# Side-chain replacements in an antibody Fv against a RelE/ParE family toxin

The target was a type II toxin-antitoxin system RelE/ParE family toxin from Burkholderia cepacia.

Target sequence: MQTVAYEIRFFSEQVEAGVFALPKTLTARFFALADRMEQYGPNLGKPHTRPTGDGLYEMRLKGREGSARVFYCAVVKRRIVMLHSFV

Starting Fv sequence: VH: QVQLVQSGAEVKKPGSSVKVSCKASGGSLNYWAVGWVRQAPGQGLEWVGSVVLRFDVTNYARKFQGRVTITADKSSNIAYMELTSLRFEDTAVYYCARGWGHIDLETLQLRSLSFAVWGQGTTVTVSS VL: QSALTQPPSASGSPGQSVTISCTGTYNTIENNNSVSWYQQHAGKVPKLMIFELDMRQSGVPDRFSGSKSGNTASLTVSGLQAEDEADYYCSSWDLSLNVLVFGGGTKLTVL

The site was a largely helical surface. The heavy chain covered target Phe10, Phe20, Phe31 and the acidic Glu16, Asp35 and Glu38, while the light chain faced the basic Lys24, Arg29, Arg36 and Arg64. All structures and binding outcomes here were computed, and none was measured in an assay. Numbering is sequential along each chain.

(1) Heavy-chain H102Y replaced a CDR-H3 histidine that lay against target Lys24. Once it was introduced, the predicted interaction strengthened, and this became the best design so far. Tyr102 kept the contact, and its larger ring may have better covered the lysine's aliphatic stem.

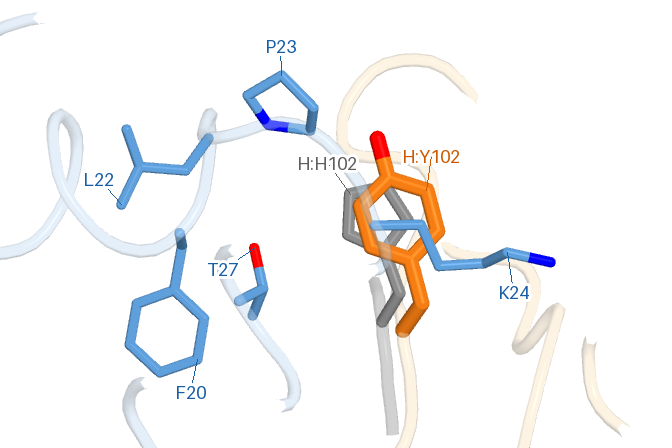
Heavy-chain H102Y near target Phe20, Lys24 and Thr27, with the old side chain gray, the new one orange and target residues blue. Throughout, dashed lines are the polar contacts of just the one model drawn; only those that persist from model to model count as bonds in the text.

(2) Heavy-chain W32F and light-chain M55L altered a tryptophan touching target Phe31, Ala34 and Asp35 and a methionine touching target Thr25 and Arg29. The variant was expected to bind less tightly than the best design so far and was dropped. Both new residues kept those partners, so the smaller ring or the branched leucine perhaps fitted less closely.

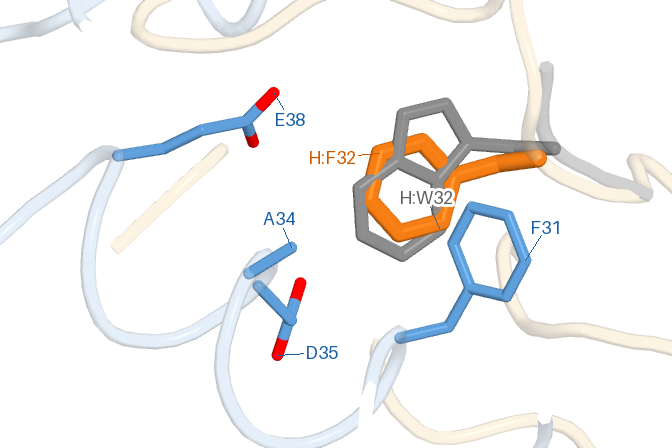
Heavy-chain W32F near target Phe31, Ala34, Asp35 and Glu38.

(3) Heavy-chain R54V and light-chain N33D changed an arginine salt-bridged to target Glu16 and an asparagine resting against target Arg64. With these replacements, the modelled complex seemed far more loosely bound, and both were discarded. No reliable pose emerged. Valine cannot form the Glu16 salt bridge, a plausible but unisolated cause.

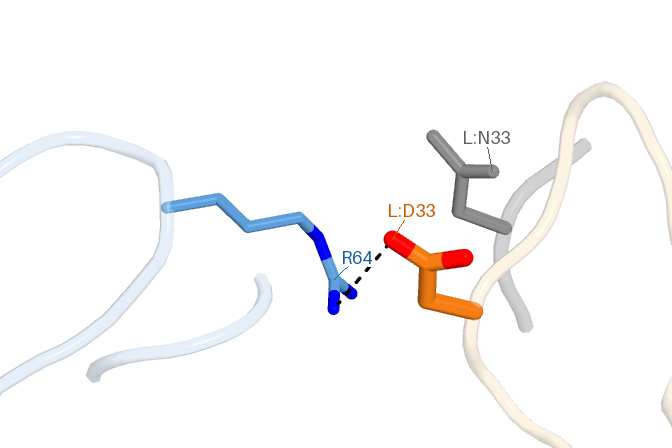
Light-chain N33D near target Arg64.

(4) Heavy-chain V57T/Y102H changed a CDR-H2 valine with no stable target contact and reverted the tyrosine beside target Lys24. Following this, predicted binding was sharply reduced, and Val57 and Tyr102 stayed. His102 touched target Lys24 and Thr27, but light-chain Glu52 lost its salt bridge to Lys24. The reversion probably contributed, although Thr57 may have added to the loss.

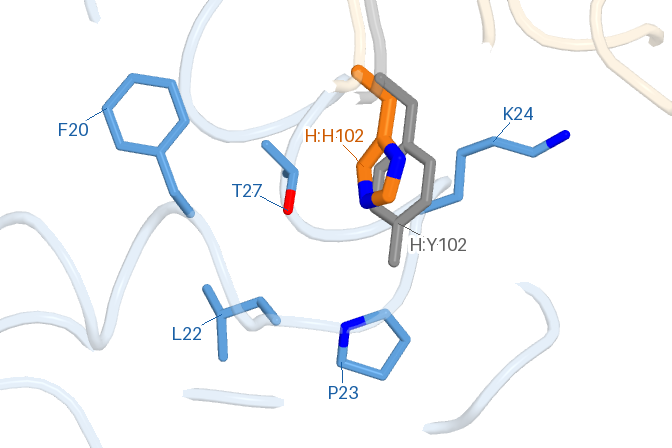
Heavy-chain Y102H near target Phe20, Lys24 and Thr27.

(5) Light-chain Q57H replaced a CDR-L2 glutamine that grazed target Ala32 and Asp35. Its computed effect was roughly neutral for binding, and it was not adopted. His57 only brushed Asp35, suggesting that the position was too peripheral to matter much.

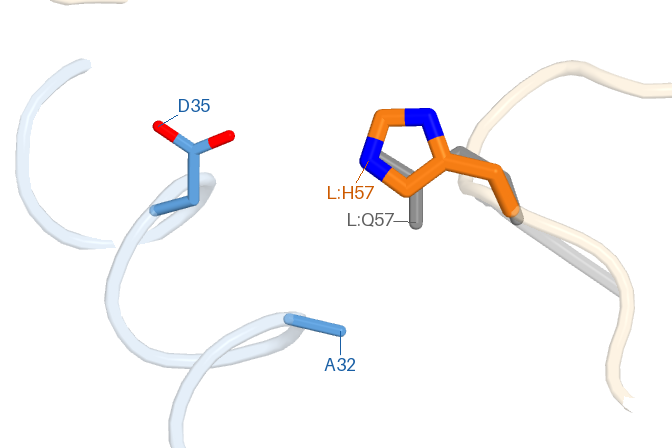
Light-chain Q57H near target Ala32 and Asp35.

(6) Heavy-chain S28N/Y102N changed a serine skimming target Glu38 and the tyrosine against target Lys24. Once both were introduced, the predicted interaction persisted essentially unaltered, and neither was kept. Asn28 reached target Glu7, and Asn102 touched Lys24 and hydrogen-bonded to its backbone. These gains may have offset the missing ring and losses elsewhere, including the hydrogen bond from light-chain Ser58 to target Arg36.

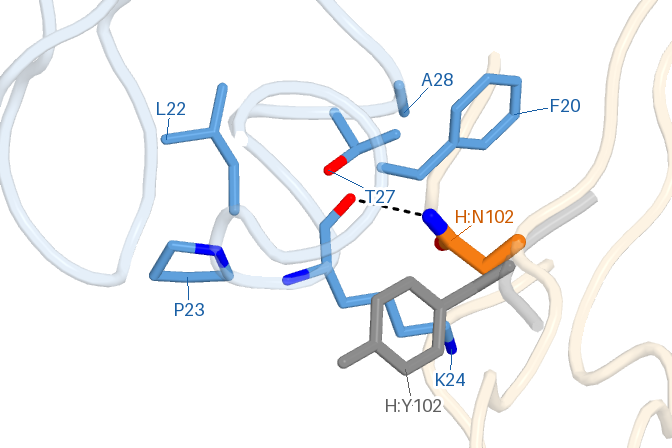
Heavy-chain Y102N near target Pro23, Lys24, Thr27 and Ala28.

(7) Heavy-chain Y31L/Y102D replaced two tyrosines, the first touching target Phe10, Glu16 and Phe20 and the second target Lys24. The variant was predicted to bind far less tightly than the best design so far and was set aside. It could not be placed with confidence. Removing two rings together may have cost too much packing surface.

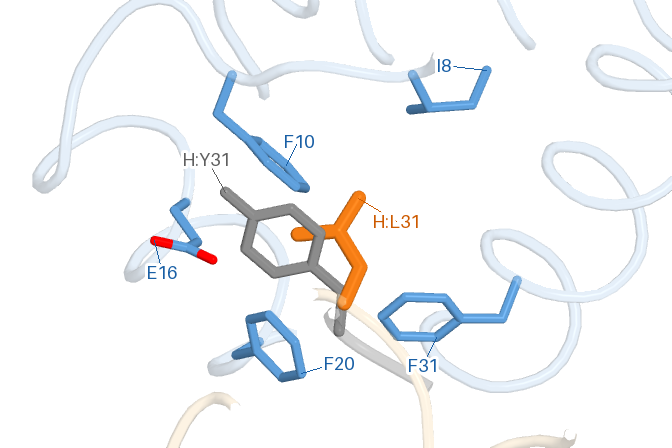
Heavy-chain Y31L near target Ile8, Phe10, Glu16 and Phe20.

(8) Heavy-chain Y31E/W100F altered the same CDR-H1 tyrosine and a CDR-H3 tryptophan lying over target Ala28, Phe31 and Ala32. With this pair, the modelled complex seemed much more loosely bound, and neither was retained. The binding geometry was uncertain. Glutamate would plausibly be ill-suited to target phenylalanines and the like-charged Glu16, while Phe100 would cover less of the helix.

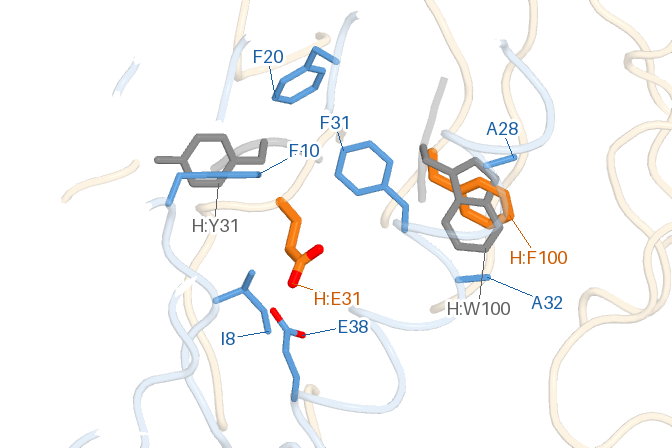
Heavy-chain Y31E/W100F, laid onto the earlier design's pose, near target Phe10, Phe20, Ala28, Phe31 and Ala32.

(9) Heavy-chain Y31L/L105T changed the tyrosine at target Phe10, Glu16 and Phe20 and a CDR-H3 leucine against target Phe20 and Ala21. Following these replacements, predicted binding was reduced, and both were dropped. Leu31 touched target Ile8 and Phe10 instead, and Thr105 only grazed Phe20. Thinner hydrophobic cover around Phe20 was a likely reason, although heavy-chain Arg54 now reached it.

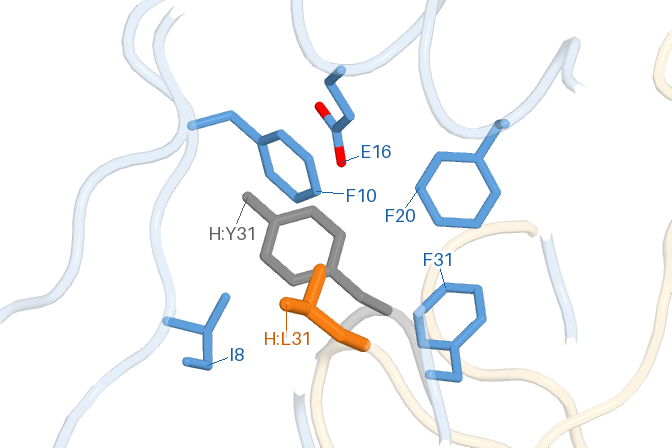
Heavy-chain Y31L near target Ile8, Phe10, Phe20 and Phe31.

(10) Heavy-chain V52Y and light-chain N33D replaced a CDR-H2 valine lacking steady target contact and the asparagine against target Arg64. The computed effect was favorable for binding, and both entered the best design so far. Asp33 formed a salt bridge with Arg64, and Tyr52 lightly touched target Phe20. Charge pairing offered the clearer explanation, though either could have contributed. The result also suggested that R54V had caused the loss in design 3.

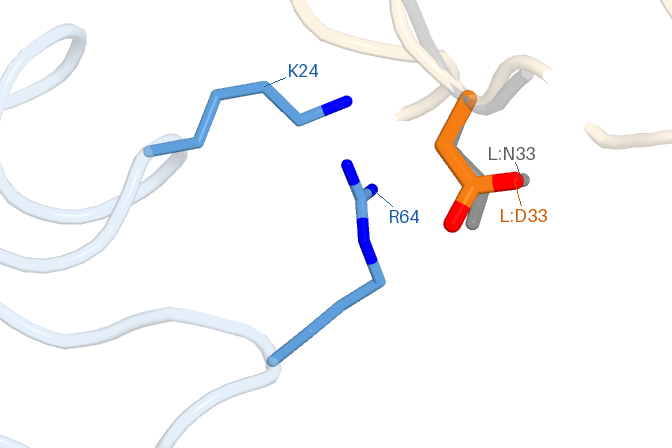
Light-chain N33D near target Lys24 and Arg64.

(11) Heavy-chain G27Q/Y52N changed a CDR-H1 glycine just reaching target Glu38 and the new tyrosine near target Phe20. Once they were introduced, the predicted interaction weakened greatly, and both were discarded. No dependable pose was obtained. The loop may have needed glycine's flexibility, or the ring may have mattered more than its light contact implied.

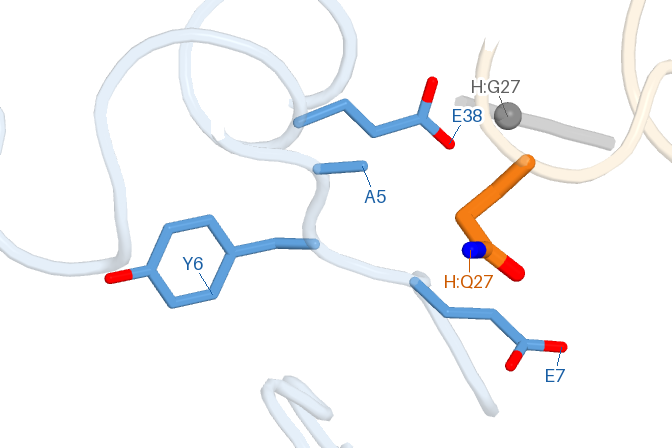
Heavy-chain G27Q near target Ala5, Tyr6, Glu7 and Glu38.

(12) Heavy-chain N30R/R111Q replaced CDR-H1 and CDR-H3 residues that had no persistent target contact. The variant was expected to bind more tightly than the best design so far and took its place. Arg30 made no steady contact, and Gln111 only brushed target Lys24. Elsewhere, heavy-chain Gln1, Ser28 and Trp32 gained contacts with target Thr3, Glu7 and Glu38, respectively, while light-chain Ser34 lost its hydrogen bond to Lys24. Moving positive charge away from Lys24 and toward the site's acidic side may have helped.

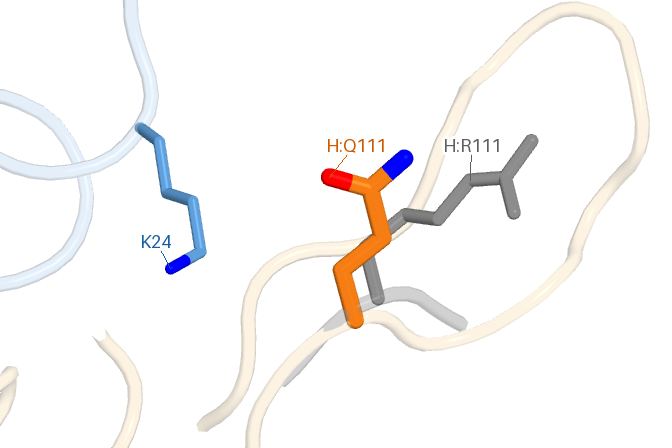
Heavy-chain R111Q near target Lys24.

(13) Heavy-chain Y102D, this time alone, replaced the tyrosine against target Lys24. With it, the modelled complex seemed more loosely bound, so Tyr102 remained. Asp102 touched the lysine without forming a salt bridge, and light-chain Asp33 lost backbone hydrogen bonds to target Lys24 and Arg64. The position apparently gained more from packing than from an opposite charge.

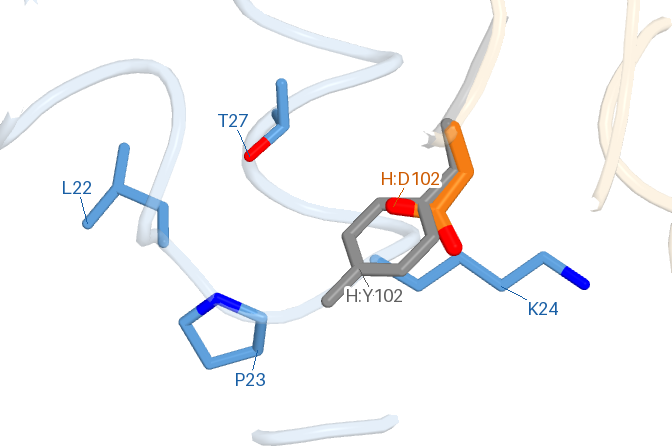
Heavy-chain Y102D near target Pro23, Lys24 and Thr27.

(14) Light-chain S34M/S58E changed one serine grazing target Lys24 and another touching target Arg36. Following this, predicted binding was greatly reduced, and both serines stayed. Met34 lay against Lys24, and Glu58 met Arg36 without a salt bridge. Heavy-chain Gln111 gained a hydrogen bond to Lys24, but light-chain Asp33 again lost its backbone bonds, possibly because methionine crowded that corner.

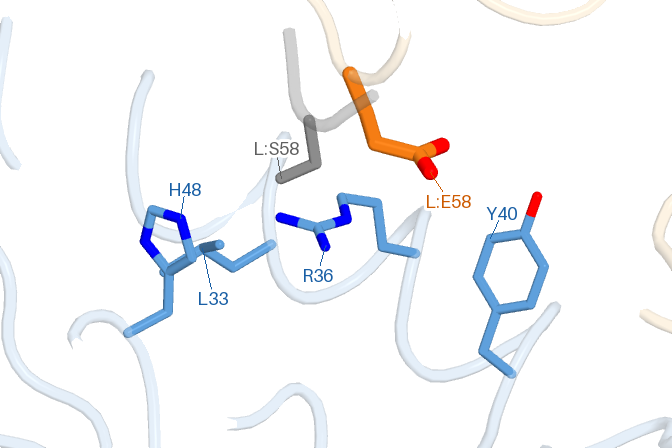
Light-chain S58E near target Leu33, Arg36, Tyr40 and His48.

(15) Heavy-chain L53P replaced a CDR-H2 leucine with no stable target contact. Its predicted effect on binding was about neutral, and it was not carried forward. Pro53 likewise stayed clear of the target, and the loop apparently tolerated its rigidity.

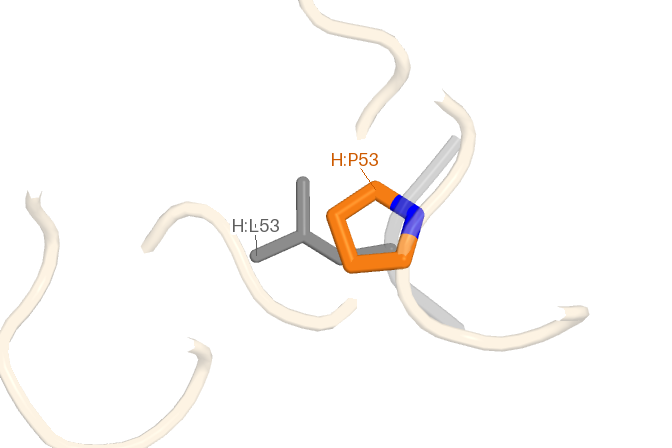
Heavy-chain L53P, with no target residue close enough to be drawn.

(16) Heavy-chain R98Y and light-chain M55D changed an arginine salt-bridged to target Asp35 and Glu38 and the methionine against target Thr25 and Arg29. Once both were introduced, the predicted interaction weakened severely, and neither was kept. The pose was too uncertain to assign contacts. Tyrosine cannot balance those acidic residues, and aspartate lacks methionine's nonpolar reach, so either could have been responsible.

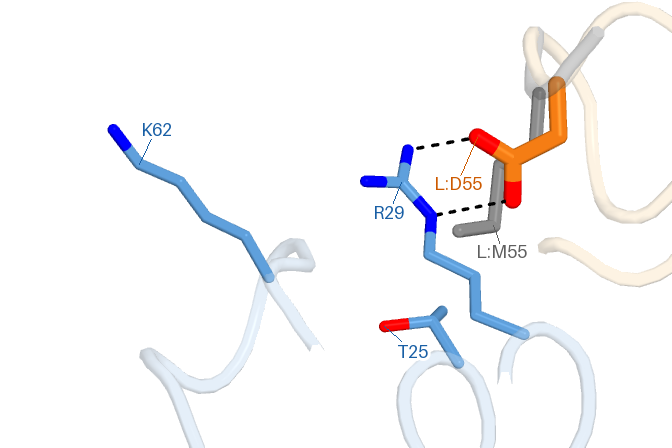
Light-chain M55D near target Thr25, Arg29 and Lys62.

(17) Light-chain N32W/D54Q replaced an asparagine hydrogen-bonded to target Lys24 and an aspartate salt-bridged to target Arg64. The variant was predicted to bind less tightly than the best design so far and was dropped. Trp32 rested against Lys24 without the hydrogen bond, Gln54 made no steady contact, and light-chain Asp33 and Glu52 lost backbone hydrogen bonds to Arg64. Added bulk seemingly did not repay the lost polar interactions.

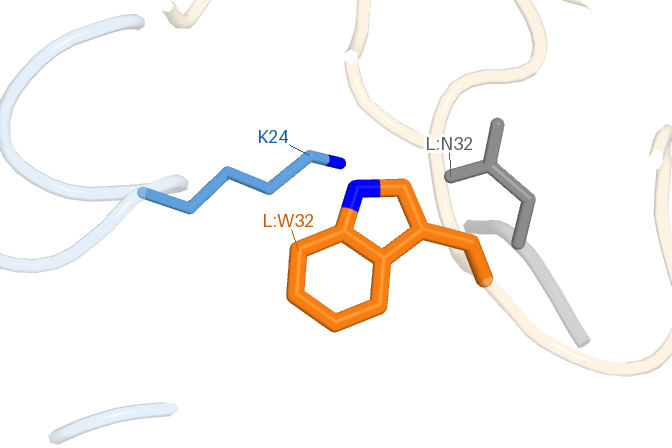
Light-chain N32W near target Lys24.

The best design overall was design 12, carrying heavy-chain N30R/V52Y/H102Y/R111Q and light-chain N33D. It was predicted to bind far better than the starting Fv, with moderate confidence in the modelled interface.

Final Fv sequence: VH: QVQLVQSGAEVKKPGSSVKVSCKASGGSLRYWAVGWVRQAPGQGLEWVGSVYLRFDVTNYARKFQGRVTITADKSSNIAYMELTSLRFEDTAVYYCARGWGYIDLETLQLQSLSFAVWGQGTTVTVSS VL: QSALTQPPSASGSPGQSVTISCTGTYNTIENNDSVSWYQQHAGKVPKLMIFELDMRQSGVPDRFSGSKSGNTASLTVSGLQAEDEADYYCSSWDLSLNVLVFGGGTKLTVL

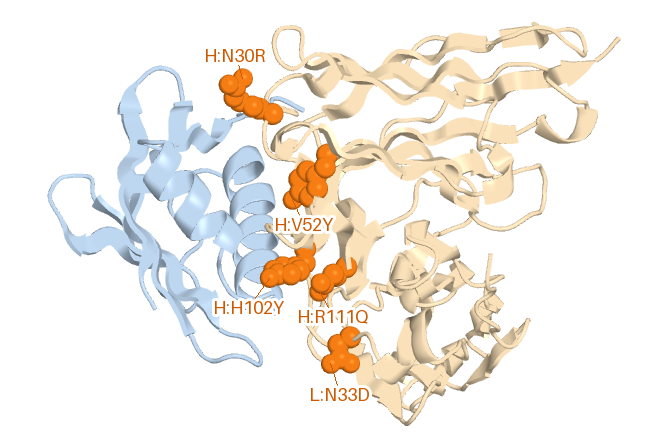
The final complex, with the target pale blue, the binder pale orange and side chains that differ from the start as orange spheres.

The predictions favored a hydrophobic center flanked by complementary charges, although most replacements were paired and their individual roles remained inferred. At the center, they favored large heavy-chain side chains: Tyr31 at target Phe10, Trp32 and Trp100 around target Phe31, and Leu105 at target Phe20. Tyrosine at heavy-chain 102 suited target Lys24 better than histidine or aspartate, while asparagine was tolerated alongside S28N.

On the flanks, they favored heavy-chain Arg54 and Arg98 opposite target Glu16, Asp35 and Glu38, and light-chain Asp33, Glu52 and Asp54 around target Arg64, with light-chain Asn32 and Glu52 holding target Lys24. They disfavored designs that shrank the central side chains, removed salt bridges, replaced light-chain Met55, or enlarged heavy-chain Gly27 or light-chain Ser34. A nearby target lysine or arginine was not enough to justify an acidic replacement: among those modelled with confidence, the only one in an improved design was the one that formed a salt bridge.